# Nanobody swaps against a TetR/AcrR family regulator

The target is a TetR/AcrR family transcriptional regulator from Enterobacterales.

Target sequence: MEVNLVRKTKEEASITKERIIKAAEECFCEHGVYLSSFDMVAKKAKCTRGAIYWHFRDKNELLYHVTQSFRWPLMAELKGLSSGDEHIFNALVSMFRRCINDLSTESQVQHYLKLMIYRCDEAETYKPLQLSLSKFMCDFEKLVKDAMCLSISKGEIDGEDKSVIITNILLYSFYGAVRKFFITGKSQKPLTEFIEILDHILGEFVINNKNYVLDESSD

Starting nanobody (VHH), numbered sequentially along the chain: QVQLVESGGRLVQTGGSLRLSCAASGDTSNINGMGWFRQAPGKEREFVAAIRLEEGIPYYADSVAGRFTISRDNAKNTVALQMNSLKPEDTAIYYCAALKYTGPFLSEDYWGQGTQVTVSS

Modelled complex:
């Protein structure tokens, strides 16, 4: 009974903390990190500034937790890839296409990518946060590289000694497309251009040994 | 692991006073804040008062400002809540809470089991 009361109390505190993090994500996405205040977050979370200050020492700590709460479907899909999957390269391309589709409409993915790639302001006082964000991006990039290496090892693509180059073409064009999407006020053209890069450039590495046929509908 | 033990909750009359106390034990290193929350039946838990041990500056919910005073004993692992001018709406289970930093951006909350405060009209 006493253990159950303590556990229930901890769960209720966690729910309040999560509500504050969600409100902060919305504030940071809409107004930017610099212009968002604990008063604004408290109003949106329907709590007092004191409750926020209890859970988070300052805005940097709050922003850190906002970034850690992101559950990116693309990351989860990449982690789920294994040598038992039928065609790793096709799966990888499909995952990025789904990510682009989610980004093209108002979605949780759009909000978090806007925050992580476009809205996150950096200053010297934010160095530990900057390191955390860098680690998140490095982990993502490692997953993509690992998938590319697996695809090459299965003979799906001709990437002998080129796994880093192919991976970087995918990643840098993705980052560029996402950032350009937000800079242009959510123009769809950068997202379409990224899909063209996938189809024309990355497709050139595909080995047609498993009855895979490249889409050559354009020059 | 931190254990928190509250004491002092009881029945009091409107306009009365009551002092709650909370002691932390166990692995109390890196406790950086202590405070009080309360929960009335059918309502969400709400923040009441807290003090960050490093700074020593208390802060309060608007509903209790000027009536409640949070203080720490000479030992930094004990906190008290002096409640004056009590009202029926102060009736709730009062929970002691401690905040322990586990990294630059990481913290862990610890909670007591609560002590009942009832303010009769």

None of these binders has been made or assayed; all structures and effects on binding are predictions.

## CDR2 and the flanking loops

Trial 1 makes the swap A50V in the binder's CDR2. The starting design has no reliable placement on the target, so no contacts can be assigned to A50. The variant comes out behind in the prediction, and the start remains the working design. Valine adds branched bulk close to the backbone, but the variant's placement is also uncertain, and no contact explains the loss.

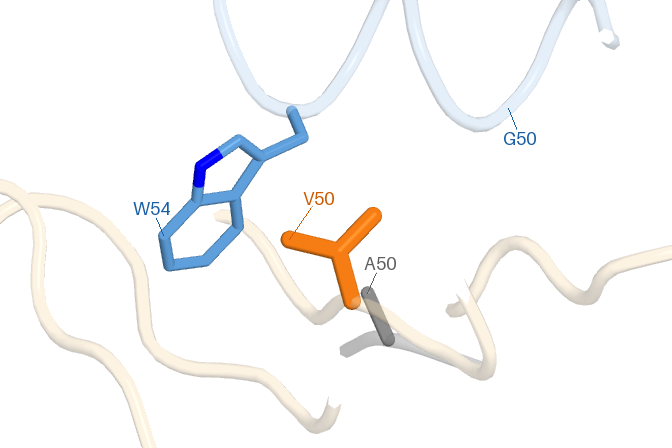
The binder swap A50V is shown with target G50 and W54, with the old side chain in gray, the new one in orange and target residues in blue. The close-ups each come from a single predicted structure, whose polar contacts are dashed; only those that persist from model to model count as bonds in the text.

Trial 2, R52S, replaces a long, positively charged CDR2 side chain, whose partners are unknown, with a short polar one. The prediction puts it behind the working design. Serine gives up reach and several hydrogen-bond donors, although without a dependable complex this is only a possible reason.

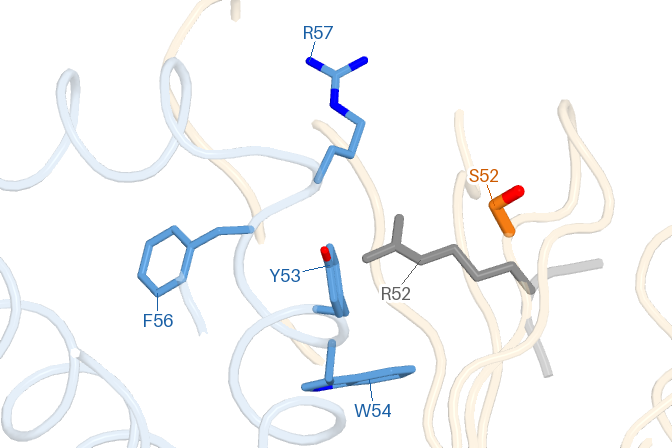
R52S on the binder is shown with target Y53, W54, F56 and R57.

Trial 3, R52T/D109E, puts threonine at the same position and lengthens an acidic side chain in CDR3. Neither old residue has established contacts. The pair comes out behind and is dropped. The binding geometry stays unresolved, and the effects of the two swaps cannot be separated.

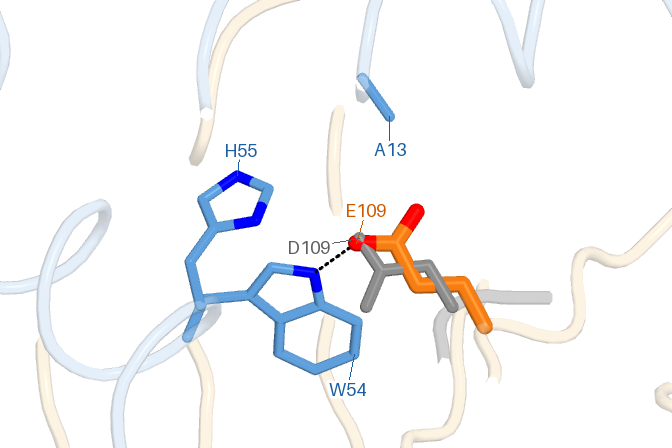
D109E on the binder appears with target A13, W54 and H55.

Trial 4 combines G33L/F105Y, adding a hydrophobic side chain in CDR1 and a ring hydroxyl in CDR3, again at positions with no assigned partners. This variant falls behind in the prediction. It finds no convincing position on the target, so neither swap can be singled out as the cause.

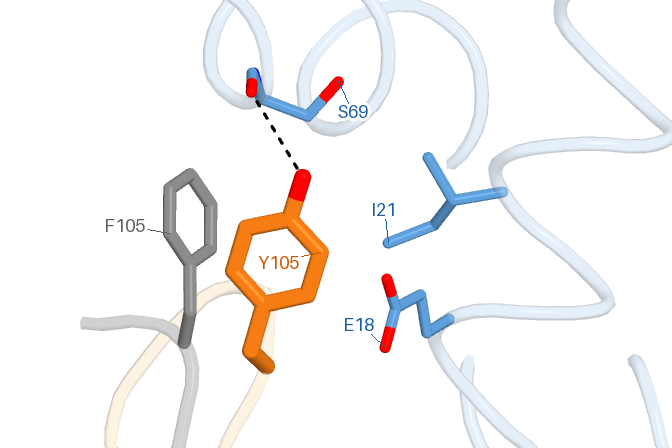
The binder swap F105Y is shown with target E18, I21 and S69, with the old binder laid onto the new pose.

Trial 5 changes the same phenylalanine, its contacts still unknown, through F105R alone. The prediction is about level, and the working design stays as it is. With neither version reliably docked, the tie says little about whether the target prefers a ring or a charge here.

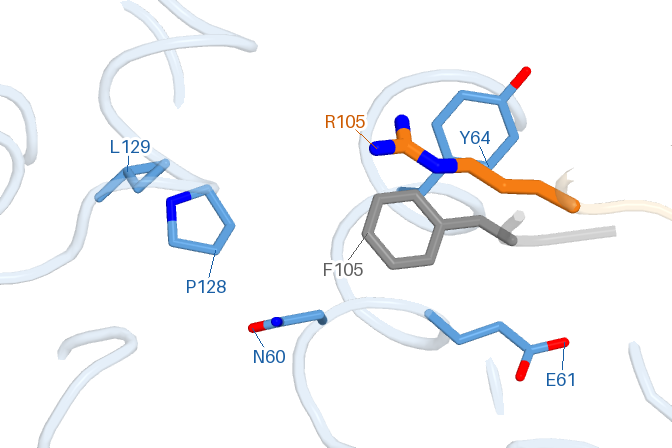
F105R on the binder is drawn with target N60, E61, Y64, P128 and L129.

Trial 6, R52I/A97V, introduces branched hydrophobic residues in CDR2 and at the base of CDR3, where the old residues have no defined contacts. It comes out behind the working design. No trustworthy interface emerges to show whether the lost charge or the added bulk matters more.

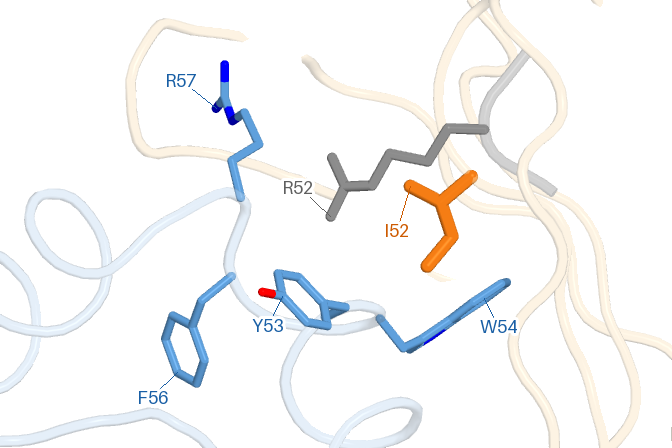
The binder swap R52I appears with target Y53, W54, F56 and R57.

In trial 7, R52V/Y59V replaces two large CDR2 side chains, both without known partners, with valine. The variant lands behind in the prediction, and its placement remains uncertain. Every variant lacking binder R52 has now lost ground, which suggests that the arginine is useful, though only R52S tests this in isolation.

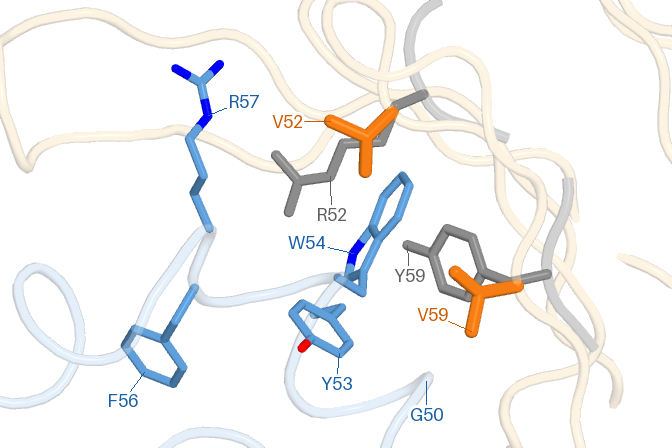
R52V/Y59V on the binder is shown with target G50, Y53, W54, F56 and R57.

## CDR3 position 101 and the base of CDR1

Trial 8, Y101M, exchanges a CDR3 tyrosine with no assignable contacts for a flexible, nonpolar residue. It probably comes out behind, and the start is retained. The model again fails to settle on a complex, leaving the result without a structural explanation.

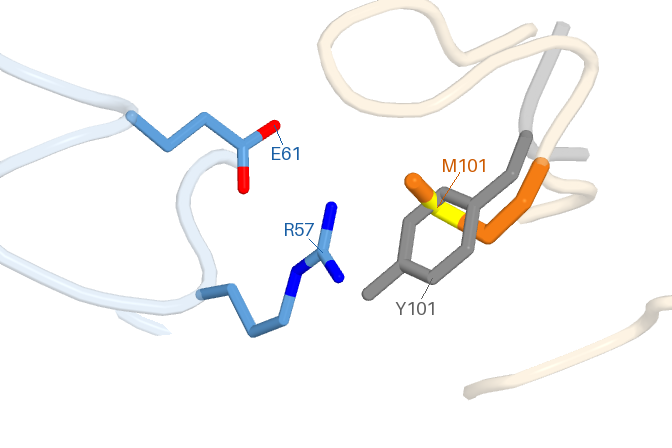
The binder swap Y101M is drawn with target R57 and E61.

Trial 9, M34R/Y101R, places arginines in CDR1 and CDR3, replacing residues whose partners are undetermined. The pair comes out ahead in the prediction and becomes the working design. The binder now has a defined position, in which its R101 forms a salt bridge with target E61 and its R34 grazes target W54. Charge pairing is a plausible source of the gain, and the neutral methionine of trial 8 could not supply it. The two arginines arrive together, however, so neither can take the credit alone.

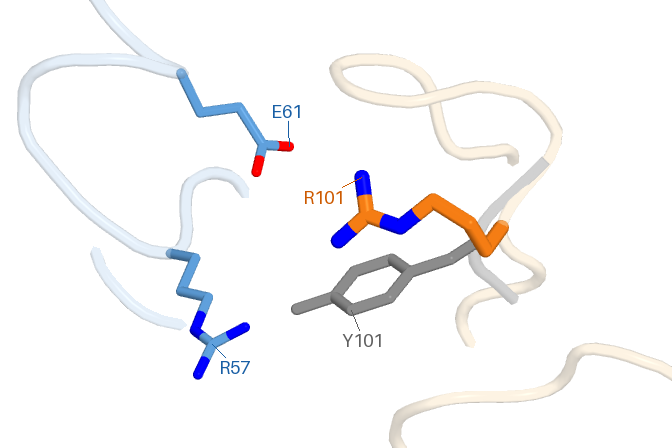
The binder swap Y101R is drawn with target R57 and E61.

## The far side of CDR3 and CDR2 position 50

Trial 10, E108L/D109S, removes two neighbouring negative charges from CDR3. In the working design, binder E108 only brushes target K10, while binder D109 makes glancing contact with target K10, A13, W54 and H55. The variant comes out far behind and is discarded. It no longer has a reliable placement. The light contacts hardly explain so large a loss; the acids may complement target K10 at a distance or help hold the loop's shape.

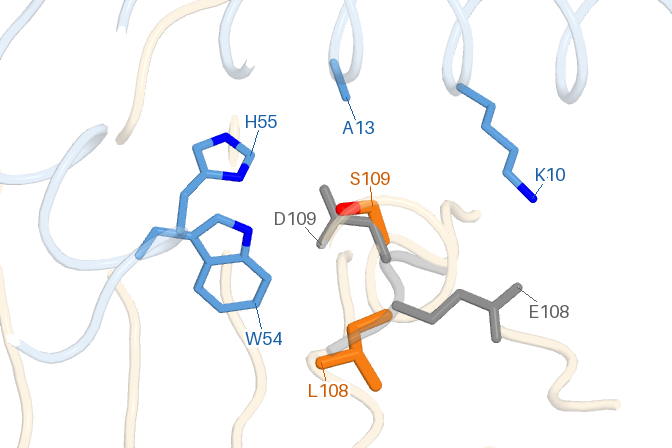
E108L/D109S on the binder is shown with target K10, A13, W54 and H55, with the variant laid onto the earlier design's pose.

Trial 11 makes F105G/D109E. Binder F105 rests against target N60, E61, Y64 and P128, and its backbone hydrogen-bonds to target H65; binder D109 has the light contacts just described. The prediction places the variant behind the working design.

Binder G105 keeps the backbone bond but loses all the ring's packing. Binder E109 lies against target A13 and hydrogen-bonds to target W54 and H55. Elsewhere, binder R45 loses its hydrogen bond and packing with target T9, and binder R52 stops packing against target Y53. The new bonds apparently fail to offset these losses, though neither swap is tested alone.

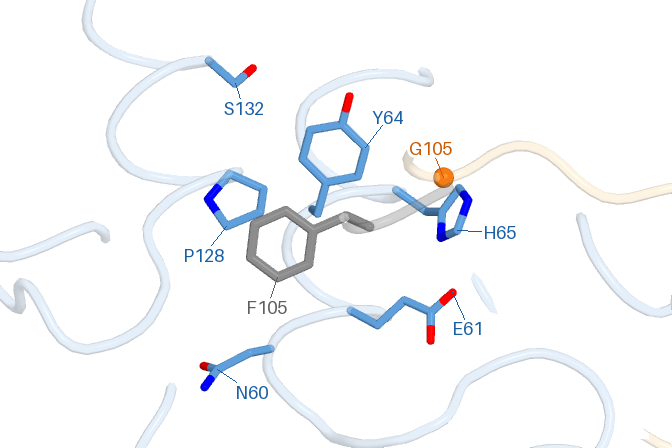
The binder swap F105G appears with target N60, E61, Y64, H65, P128 and S132.

Trial 12, A50K/F105L, alters the binder's small A50, which sits against target W54, together with the F105 ring that covers target N60, E61, Y64 and P128. It falls far behind in the prediction and is not kept. No dependable complex remains. Lysine may be too large for the space beside the target tryptophan, which would fit the earlier loss with A50V, and leucine may be a poor substitute for a flat ring. Either or both could be responsible.

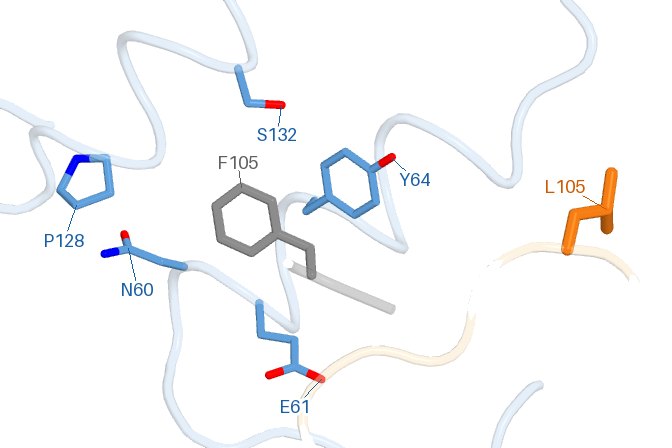
F105L on the binder is shown with target N60, E61, Y64, P128 and S132, with the variant laid onto the earlier design's pose.

## Around target W54 and Y64

Trial 13, G33Q, gives a side chain to a CDR1 glycine that only just reaches target W54. This swap comes out ahead and joins M34R/Y101R in the working design. Binder Q33 packs against W54 and hydrogen-bonds to that residue's backbone, while binder R52 gains a hydrogen bond to the backbone of target R57.

Glutamine probably suits the site because its methylene groups offer packing and its amide can pair with the target's main chain. Leucine, tried here in trial 4, has no such polar tip, although that trial involves another swap and an earlier design.

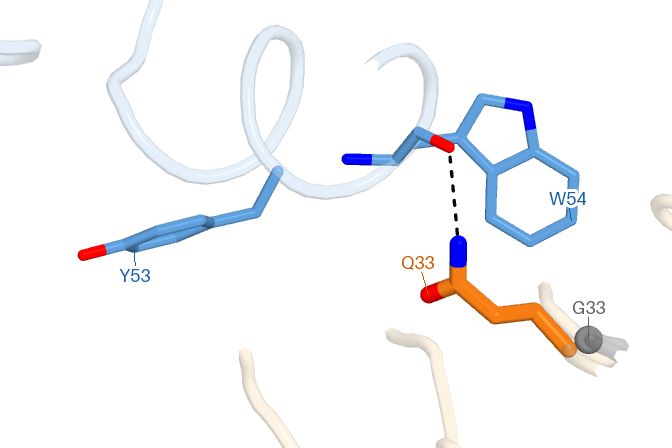
The binder swap G33Q is drawn with target Y53 and W54.

Trial 14 makes L99K/F105Y in CDR3. Binder L99 lies against target W54, and binder F105 now covers target E61, Y64 and P128 while keeping its backbone bond to target H65. The prediction puts the pair ahead, and both swaps are carried forward.

Binder K99 packs against target W54 and H55 and hydrogen-bonds to the W54 backbone. Binder Y105 retains the phenylalanine's contacts and regains target N60. In addition, the backbone of binder P104 bonds to target R57, and binder D109 both packs against and hydrogen-bonds to target W54. Lysine seems to repeat the pattern of Q33, with a hydrocarbon stem for packing and a polar end for bonding, while tyrosine preserves the aromatic surface. Their separate contributions are unknown.

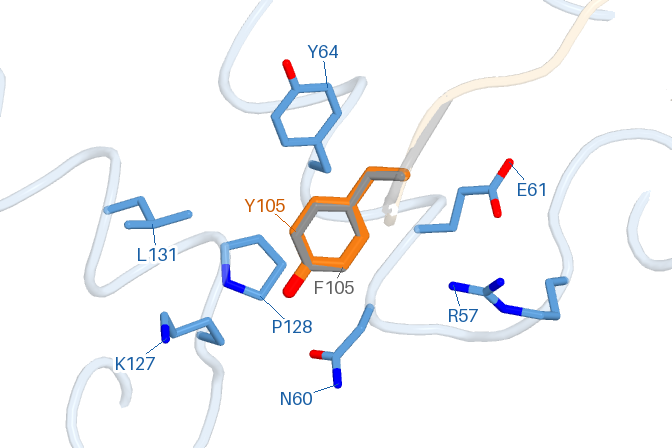
F105Y on the binder appears with target R57, N60, E61, Y64, K127, P128 and L131.

## The middle of CDR3 and the edge of CDR1

Trial 15, P104W, puts a large aromatic residue in place of the binder proline whose backbone hydrogen-bonds to target R57. The variant comes out behind, so proline stays. Binder W104 reaches target P128 and packs against it, but the bond to R57 disappears. Proline restricts backbone rotation and may hold the loop in a shape that presents this bond, an advantage that the extra hydrophobic contact does not appear to replace.

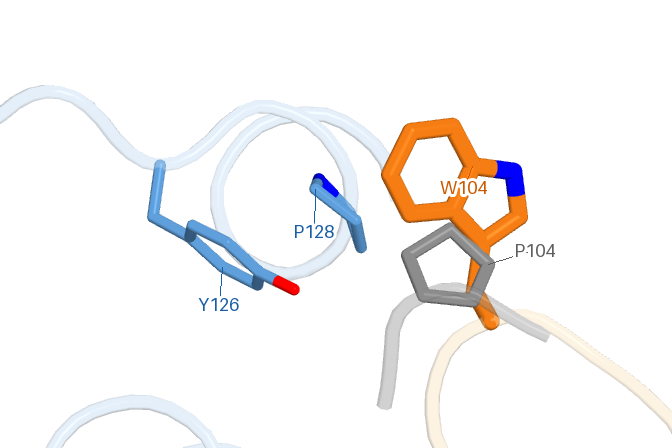
The binder swap P104W is shown with target Y126 and P128.

Trial 16, N32E/L106E, adds two negative charges. Binder N32 in CDR1 has no consistent partner, and binder L106 in CDR3 leans on target Y64. The variant comes out roughly even in the prediction, leaving the working design unchanged. Binder E32 skims target R57 without forming a salt bridge, and binder E106 trades packing against Y64 for a hydrogen bond to it. Binder Y59 also loses its bond to the backbone of target Y53. These gains and losses may simply cancel.

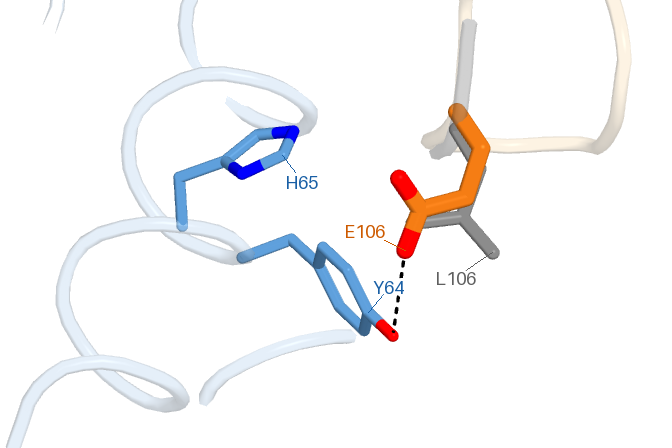
L106E on the binder is drawn with target Y64 and H65.

## The interface as a whole

The best design overall is the one from trial 14, carrying G33Q/M34R/L99K/Y101R/F105Y. It comes out far ahead of the start in the prediction, although confidence in its modelled interface is only moderate.

Final sequence: QVQLVESGGRLVQTGGSLRLSCAASGDTSNINQRGWFRQAPGKEREFVAAIRLEEGIPYYADSVAGRFTISRDNAKNTVALQMNSLKPEDTAIYYCAAKKRTGPYLSEDYWGQGTQVTVSS

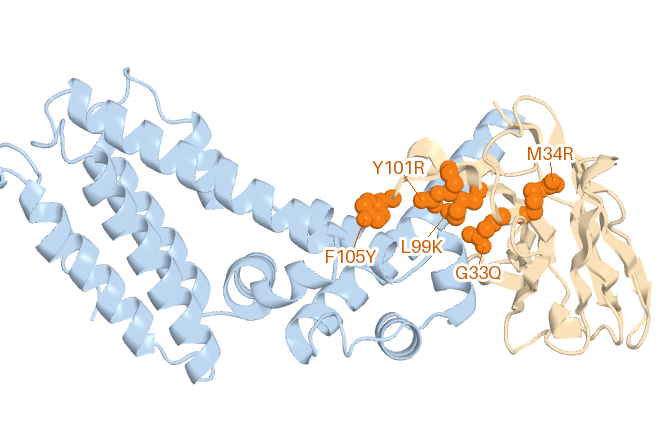
The whole final complex is shown with the target in pale blue, the binder in pale orange and the side chains that differ from the start as orange spheres.

The predictions favor a binder that surrounds target W54. Binder F37, F47, A50 and A97 provide nonpolar packing there, while Q33 and K99 combine packing with hydrogen bonds to the tryptophan's backbone. Positions 33 and 99 therefore appear to suit long side chains with polar ends, and position 50 a small one. Binder D109 and Y59 add further bonds to W54, and R52 reaches the backbone of target Y53 and R57.

On the neighbouring target surface, the favored arrangement has a positive charge at binder position 101 facing target E61, even though the like-charged target R57 is close. It also has an aromatic ring at 105 against target N60, E61, Y64 and P128, with proline at 104. Binder R34 accompanies R101 but has no clear contact role in the final complex. The binder's framework, untested by these swaps, extends the interface: Q39 bonds to target E12, E44 pairs with target R19, and R45 and W111 meet target T9.

The predictions argue against replacing binder R52 with shorter, uncharged residues, enlarging A50, or exchanging P104 for tryptophan. They also disfavor removing the E108 and D109 charges together and, on the evidence of paired swaps, reducing the ring at 105 to glycine or leucine. New contacts are favored when they add to the existing packing and backbone bonds; variants that gain some while giving up others come out level or behind.